# Side-chain replacements in a minibinder against a DUF2442 protein

The target was a bacterial DUF2442 domain-containing protein.

Target sequence: MPKPIAVKPLADFRIWLRYDDGVEGEVDLSDLVGRGVFQAWDDSDVFAAVRLGSHGAVEWGSEIDLCPDALYLRLTGKAPEDLFPTLKSIPADA

Starting binder sequence: GEEELKEAIKKFFEKYGFKVEDVEVHDGVVQVFFSNGEVLQIILAPKGILLHSRKFGPGYLPSPEDPTAEEIVEVLEKYVKQQ

The two are predicted to dock like this:
């Protein structure tokens, strides 16, 4: 699973991300603006404080985080099956 | 389909006492917006479901391929009960 290694805030509720597989680019987060905990982004200092947290989450302070795999999907346009290895089930009759 | 899944997720969390404000599906990611401002993100992978929530923590639980709404809710129940 690719992991984020860098993040920067950009204008217009976008962030720049770089992953350890060399993938990088901008992700538009404007669809979340004004919703729930993301109302805090109305303060530009809050949005600008984006950072990588423990366990690889993309965080804004203690109240907001986003899944790095969800961000990777948005960034790349890939489907979930292209990103995650299939879990191998033990057959019921095995 | 998608609307059946959203309703099933909403009904599940409301049964558990959480008020769900909205459920959206975008690019393979289900986002559950709770009325207290929290968000749960769910990714439906081929044989598993990845779950991300600040409140409940991370989860990656097995599921059937192309799970039904009921099968997804069963995974959610296991995830919530792990807390």
């Amino acid at each position: 699973m690719p992991k984020p290694i860098a993040v920067k805030p950009l204008a217009d509720f976008r962030i720049w991300l770089r992953y350890d597989d060399g993938v990088e680019g901008e992700v538009d987060l404007s669809d979340l603006v004004g919703r729930g905990v993301f109302q805090a982004w109305d303060d530009s200092d809050v949005f600008a404080a984006v950072r990588l947290g423990s366990h690889g989450a993309v965080e804004w302070g203690s109240e907001i985080d986003l899944c790095p795999d969800a961000l990777y999907l948005r960034l790349t346009g890939k489907a979930p099956e292209d990103l995650f290895p299939t879990l191998k089930s033990i057959p019921a009759d095995a | 389909g998608e609307e059946e899944l959203k309703e099933a997720i909403k009904k599940f969390f409301e049964k558990y006492g959480f008020k769900v404000e909205d459920v959206e599906v975008h690019d393979g990611v289900v986002q559950v917006f709770f009325s207290n401002g929290e968000v749960l993100q769910i990714i439906l992978a081929p044989k598993g479901i990845l779950l991300h929530s600040r409140k409940f923590g991370p989860g990656y639980l097995p599921s059937p391929e192309d799970p039904t709404a009921e099968e997804i809710v069963e995974v959610l129940e296991k995830y919530v009960k792990q807390q």

None of these binders was made or assayed, and every structure and binding effect is a computed prediction.

## The binder's β-sheet

The first variant carried Gln41→Val/Ile43→His in the binder's third strand. The starting design, which served as the baseline, could not be placed reliably on the target, so neither original residue had assignable contacts. The pair was predicted to disfavor binding. The variant's placement was also uncertain, and the loss of an amide at one position could not be separated from the loss of an aliphatic group at the other.

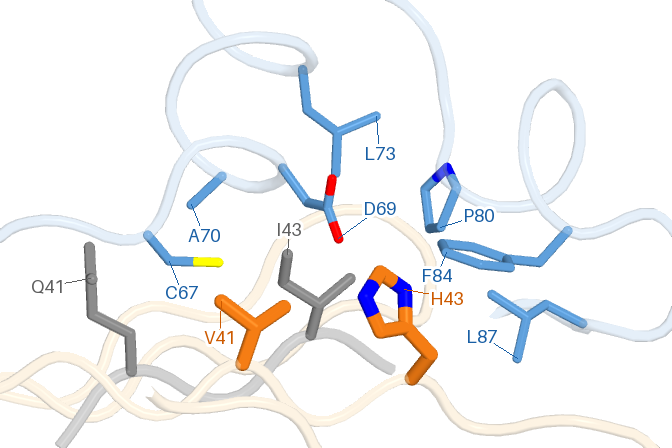
Gln41→Val/Ile43→His is shown with target Cys67, Asp69, Ala70 and Leu73, with old side chains in gray, new ones in orange and target residues in blue. Only one of the repeated predictions is pictured each time, with dashes for its possible hydrogen bonds; the text follows the consensus of the predictions, so the two can differ.

Phe33→Gln/Pro46→Arg altered the binder's second strand and a loop, where the partners of the old residues were likewise unknown. With both installed, the design was expected to be an inferior binder. No dependable complex emerged. Exchanging two nonpolar rings for flexible polar chains may have removed packing surface, although neither replacement was examined alone.

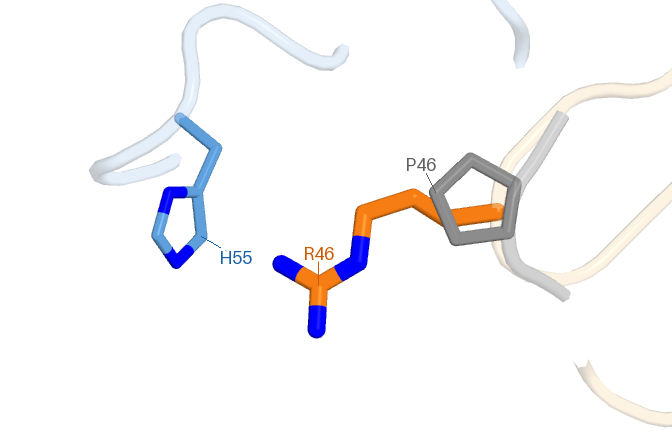
Pro46→Arg is shown with target His55, the old binder being overlaid on the new pose.

Gln31→Val put a small branched hydrocarbon in the binder's second strand, in place of an amide with no established partner. With this replacement made, binding was predicted to be poorer. Valine cannot form side-chain hydrogen bonds, but the model was too uncertain to show whether that mattered.

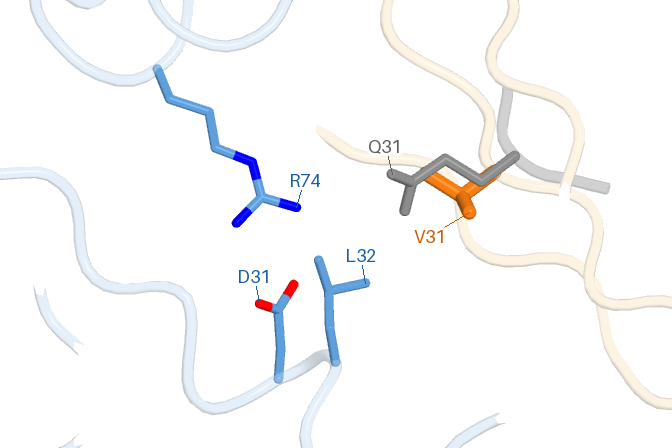
Gln31→Val is shown with target Asp31, Leu32 and Arg74.

His52→Arg exchanged a compact ring in the binder's fourth strand, its contacts undetermined, for a long cationic chain. The replacement disfavored binding in the prediction. The binder still lacked a settled position, so no contact explained the decline.

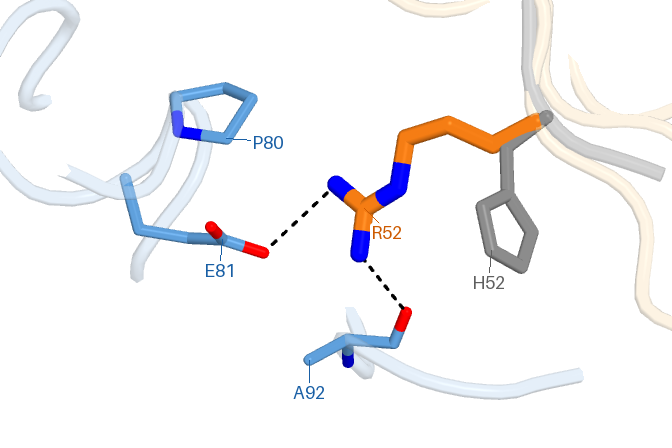
His52→Arg is shown with target Pro80, Glu81 and Ala92, the old binder being overlaid on the new pose.

Glu24→Lys reversed a charge in the binder's first strand, again at a residue with no assignable partner. With lysine installed, the design was expected to prove an inferior binder. A preference for negative charge here was plausible, though the variant offered no trustworthy geometry to support it.

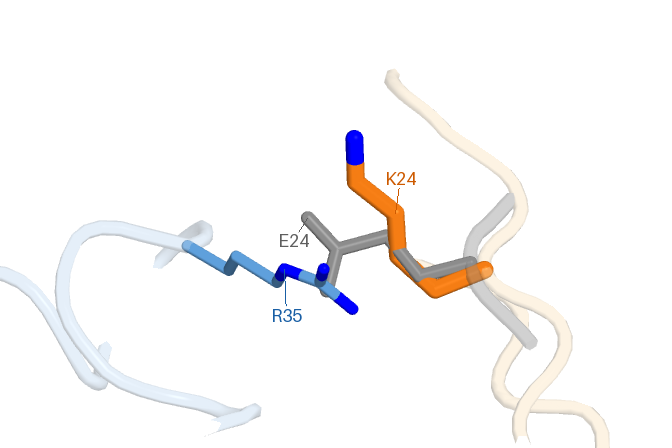
Glu24→Lys is shown with target Arg35, the old binder being superposed on the new pose.

## The fourth strand and its neighbors

His52→Tyr/Leu61→Val enlarged a ring in the binder's fourth strand and shortened a side chain in the fifth. Neither old residue had defined contacts. With both replacements made, computed binding was poorer. The complex remained unresolved and gave no grounds for blaming either one.

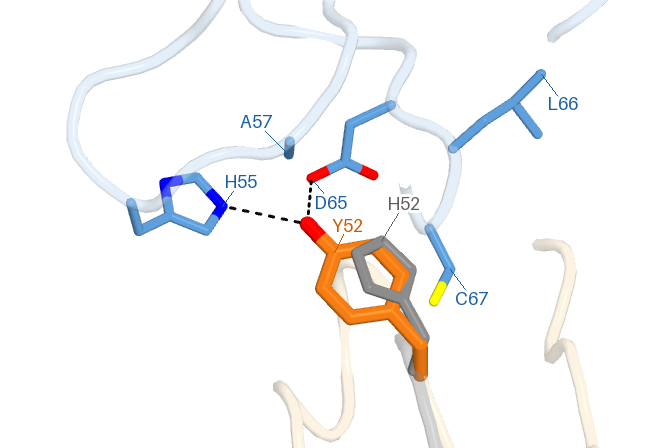
His52→Tyr is shown with target His55, Ala57, Asp65, Leu66 and Cys67.

Gly48→Ile added a branched hydrophobic side chain to the binder's fourth strand, where glycine had no known partner. The replacement was predicted to favor binding strongly, and the variant became the baseline. The binder now adopted a well-defined position, with its Ile48 against target Phe84. Isoleucine probably helped by covering the aromatic ring, and perhaps also by steadying the sheet, since β-branched residues suit strands much better than glycine does.

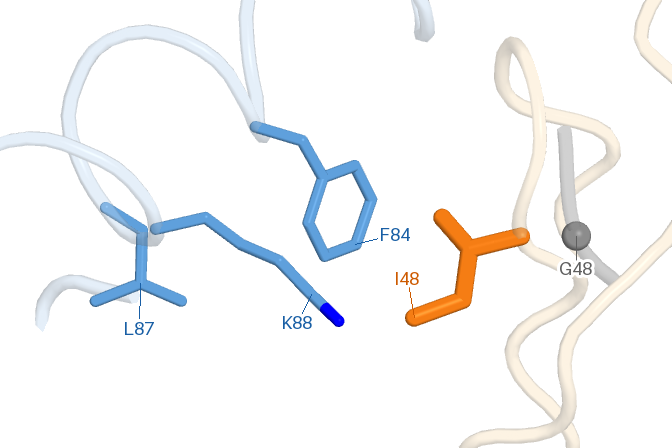
Gly48→Ile is shown with target Phe84, Leu87 and Lys88.

Ala45→Pro/Lys78→Glu changed the binder's third strand, where alanine lay against target Phe84, and its second helix, where lysine made no persistent target contact. With the pair installed, the design was expected to be a roughly equivalent binder, and the baseline was retained. Binder Pro45 still met target Phe84, while binder Leu50 lost its contact with target Asp69. The compact proline ring seemed tolerable, although offsetting effects of the two replacements could not be excluded.

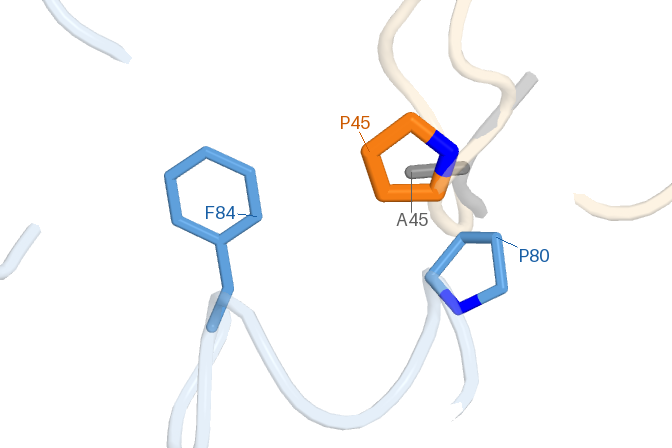
Ala45→Pro is shown with target Pro80 and Phe84.

His52→Lys removed a binder imidazole that, in this baseline, hydrogen-bonded to target Asp65 and lay along Asp65, Leu66 and Cys67. With this replacement made, binding was predicted to be far poorer. The binder could no longer be positioned reliably. Lysine might seem a natural partner for aspartate, but both it and arginine had fared worse than histidine, which suggested that ring shape and hydrogen-bond geometry counted for more than positive charge.

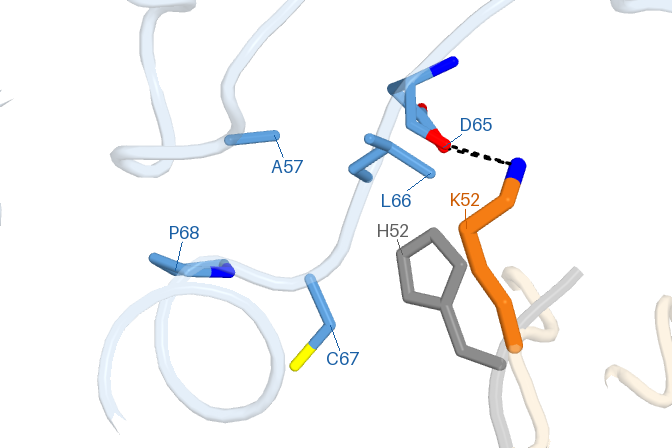
His52→Lys is shown with target Asp65, Leu66, Cys67 and Pro68.

## The loops and the face of the sheet

Asp27→Arg reversed the charge of a binder loop residue that had no lasting contact with the target. The replacement was predicted to favor binding, and it joined Ile48 in the baseline. Binder Arg27 formed a hydrogen bond to the backbone of target Gly77. The likely advantage lay in reach and donor capacity, because arginine can offer a hydrogen to a distant carbonyl, whereas the short carboxylate of aspartate cannot.

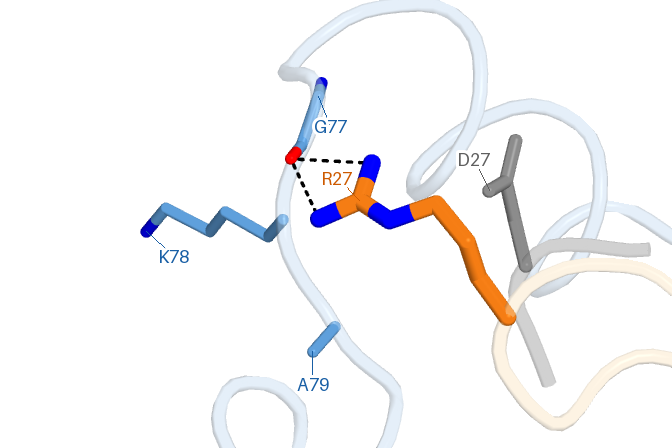
Asp27→Arg is shown with target Gly77, Lys78 and Ala79.

Ala45→Met lengthened a side chain in the binder's third strand that now rested against target Pro80 and Phe84. With methionine installed, the design was expected to prove a markedly inferior binder. No reliable arrangement of the complex remained. Since proline had been tolerated in an earlier pair, the site appeared to accept compact residues while lacking room for a long one, even of suitably nonpolar character.

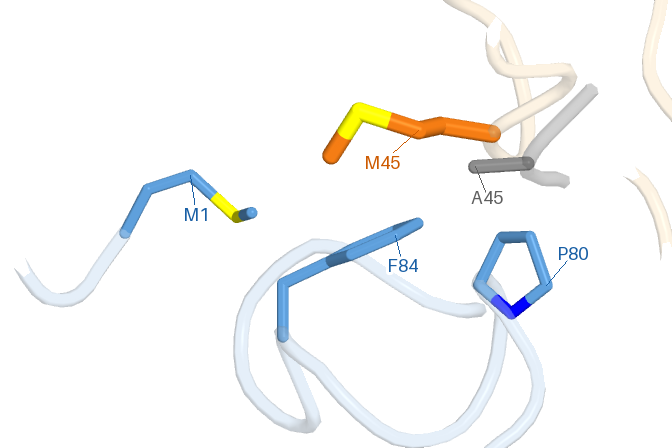
Ala45→Met is shown with target Met1, Pro80 and Phe84.

Gly37→Gln/His52→Tyr altered both a binder loop and the fourth strand. The glycine shared a main-chain hydrogen bond with target Val37, while the histidine bonded to target Asp65 and touched Leu66 and Cys67. With both replacements made, modelled binding was much poorer. The binder lost its defined placement. Tyrosine may have been too bulky for the histidine site, but it had a companion replacement on both occasions, so its own share remained unknown.

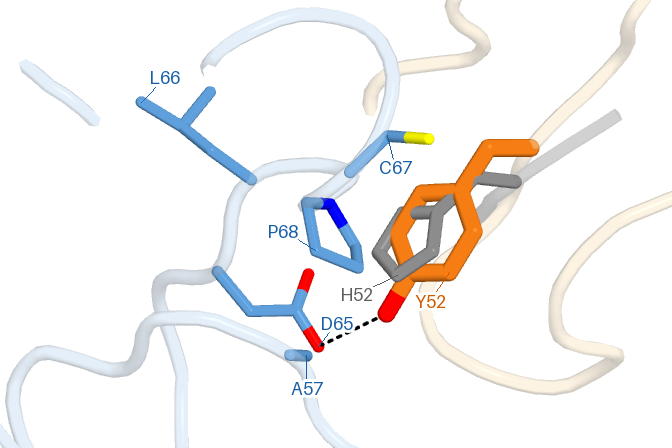
His52→Tyr is shown with target Ala57, Asp65, Leu66, Cys67 and Pro68.

Leu50→Tyr introduced a phenol into the binder's fourth strand, where leucine fitted against target Asp69 and Phe84. The replacement was predicted to disfavor binding strongly. Tyrosine kept contact with target Phe84 and reached Leu87, but no longer met Asp69. In addition, binder Ile43 parted from target Leu83, and binder Ile48 from target Phe84. The larger ring apparently made its own contacts at the expense of the surrounding hydrophobic fit.

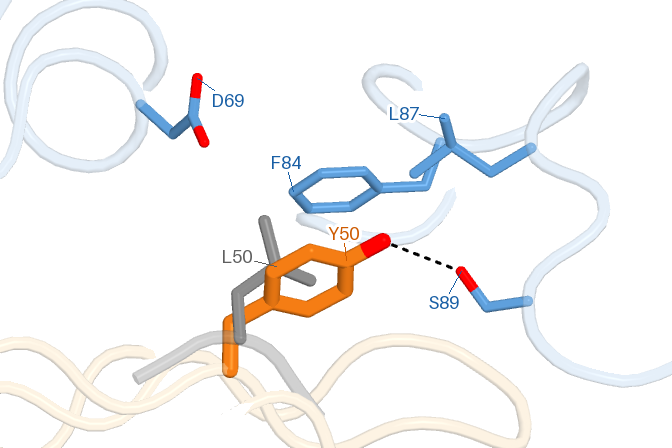
Leu50→Tyr is shown with target Asp69, Phe84, Leu87 and Ser89.

Gly37→Lys gave a side chain to the binder loop residue whose backbone bonded to that of target Val37. With lysine installed, the design was expected to be an inferior binder. The hydrogen bond survived, and lysine added packing against target Gly36 and Val37, so the contacts did not account for the result. The loop may have preferred a conformation easily adopted only by glycine, which would also fit the earlier variant containing glutamine.

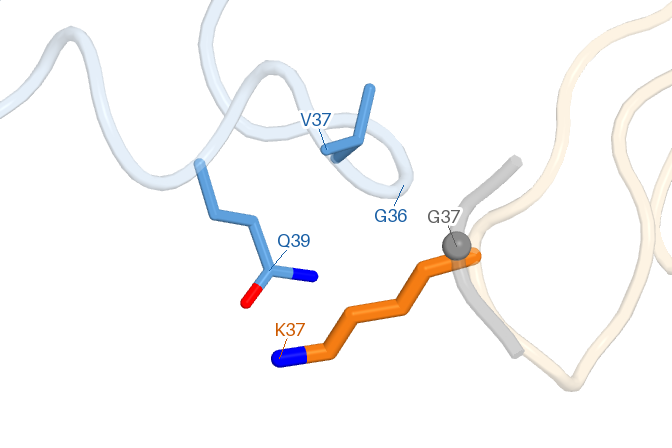
Gly37→Lys is shown with target Gly36, Val37 and Gln39.

## Around target Phe38 and the Leu66–Ala70 segment

Phe34→Thr/Val39→Phe removed an aromatic ring from the binder's second strand and placed one in the following loop. Binder Phe34 had no consistent target contact, whereas Val39 touched target Phe38. With both replacements made, binding was predicted to be better, and the pair entered the baseline.

Binder Phe39 lay against target Leu32, Phe38 and Leu66, while Thr34 only grazed target Gly36 and Val37. Elsewhere, binder Gln31 gained a hydrogen bond to target Arg74, binder Tyr60 gained one to target Asp69, and binder Phe33 met target Phe38. The backbone bond between binder Gly37 and target Val37 was lost. Fuller coverage of the hydrophobic patch was a plausible cause of the gain, but neither replacement could be credited separately.

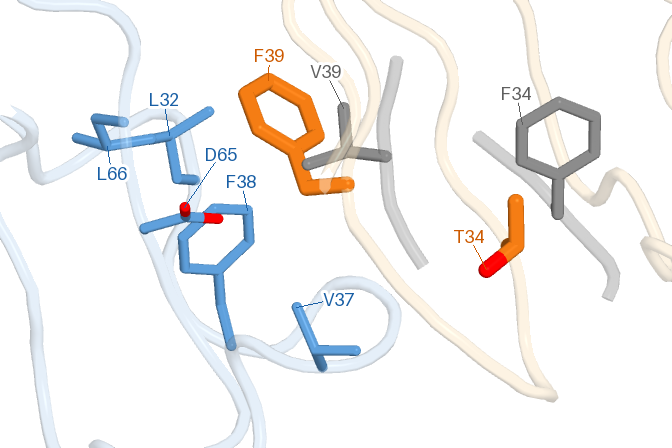
Phe34→Thr/Val39→Phe is shown with target Leu32, Val37, Phe38, Asp65 and Leu66.

Gln41→Met/Leu44→Ser changed the binder's third strand. The glutamine lay against target Cys67 and hydrogen-bonded to its backbone, while the leucine merely brushed target Pro80. The pair disfavored binding heavily in the prediction. Methionine touched target Ala70 in place of Cys67, serine remained at the fringe of Pro80, and binder Phe39 lost contact with target Leu32. The missing hydrogen bond may have contributed, as may weaker packing within the binder once the leucine was gone.

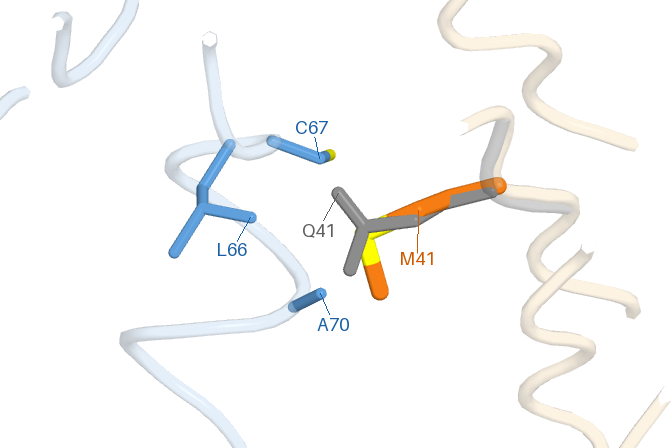
Gln41→Met is shown with target Leu66, Cys67 and Ala70.

Thr34→Leu/Gln41→Leu replaced the same Cys67-bonded glutamine, together with the binder threonine that skimmed target Gly36 and Val37. With both leucines installed, the design was expected to prove an inferior binder. Its Leu34 had no sustained target contact, and its Leu41 touched target Cys67 and Ala70 without a hydrogen bond. Binder Gly37 recovered its backbone bond to target Val37, but binder Phe39, Arg54 and Tyr60 lost their packing against target Leu32, Asp65 and Phe84, respectively. Valine, methionine and leucine at binder position 41 had all accompanied poorer predictions, which pointed to a role for the amide, although none was tried alone.

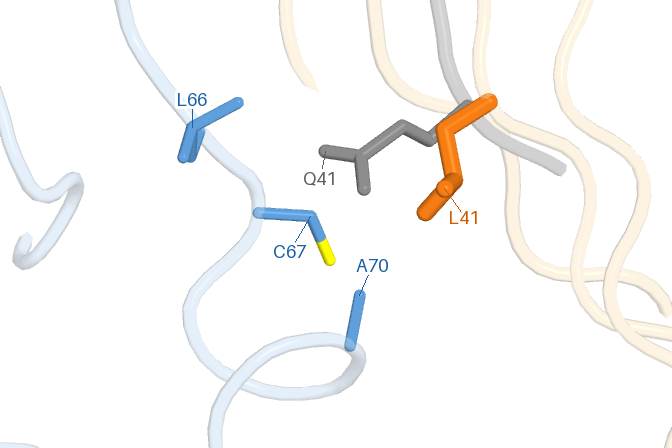
Gln41→Leu is shown with target Leu66, Cys67 and Ala70.

Tyr60→His put a smaller ring in the binder's fifth strand, where tyrosine hydrogen-bonded to target Asp69 and leaned on Phe84. With this replacement made, binding was predicted to be comparable, and the baseline was kept. Histidine made only a glancing contact with target Met1. The tyrosine's interactions therefore seemed dispensable, for reasons the contacts did not reveal.

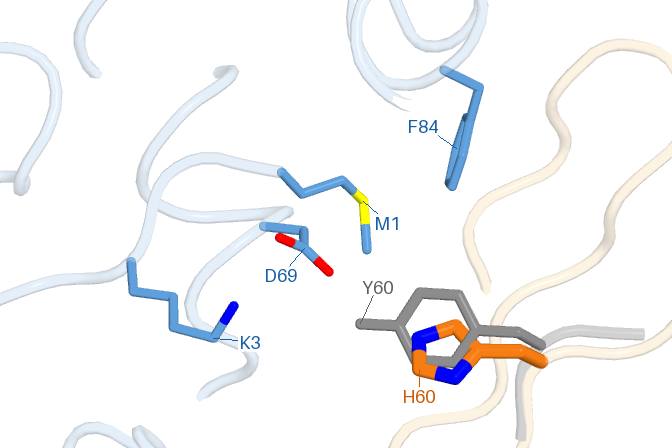
Tyr60→His is shown with target Met1, Lys3, Asp69 and Phe84.

## The interface as a whole

The best design of the series carried Asp27→Arg/Phe34→Thr/Val39→Phe/Gly48→Ile. It was predicted to bind far better than the starting design, through a confidently modelled interface.

Its sequence: GEEELKEAIKKFFEKYGFKVEDVEVHRGVVQVFTSNGEFLQIILAPKIILLHSRKFGPGYLPSPEDPTAEEIVEVLEKYVKQQ

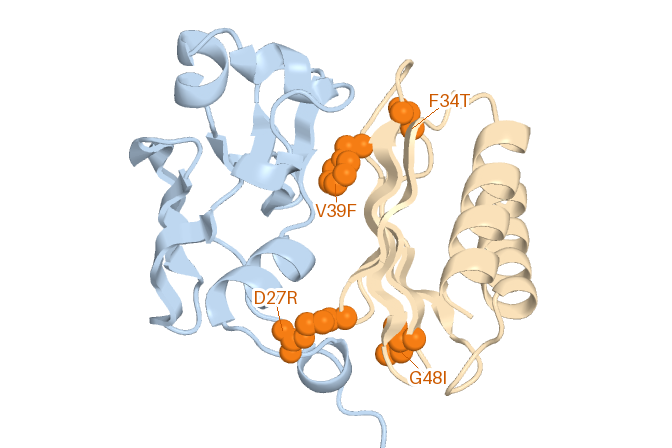
The whole final complex is shown with the target in pale blue, the binder in pale orange and the side chains that differ from the start as orange spheres.

The predictions favored a sheet that presented closely sized nonpolar side chains to two patches on the target. Around target Phe84, these were binder Ile48, the source of the largest gain, together with Leu50 and a compact residue at position 45. Beside them, binder Ile43 covered target Asp69, Ala70, Leu73, Pro80 and Leu83, and binder Pro46 met target Glu81 and Thr86. At target Leu32 and Phe38, the favored design used the aromatic rings of binder Phe33 and Phe39, the latter introduced along with Thr34.

Along the target's Leu66 and Cys67, the predictions favored polar residues of a particular shape, namely histidine at binder position 52 and a backbone-bonding glutamine at 41. Further out, binder Arg27 and Arg54 reached the backbone of target Gly77 and Ser62, respectively, binder Gln31 bonded to target Arg74, and binder Asp22 and Glu24 formed salt bridges with target Arg35. Binder position 60 accepted either tyrosine or histidine. Binder Glu38 remained close to the like charge of target Asp65, a possible liability that no variant examined.

The predictions argued against extra bulk at binder positions 45 and 50, long cationic chains at 52, lysine at 24 and valine at 31. They also favored keeping the loop glycine at 37 and, less certainly, avoiding nonpolar residues at 41.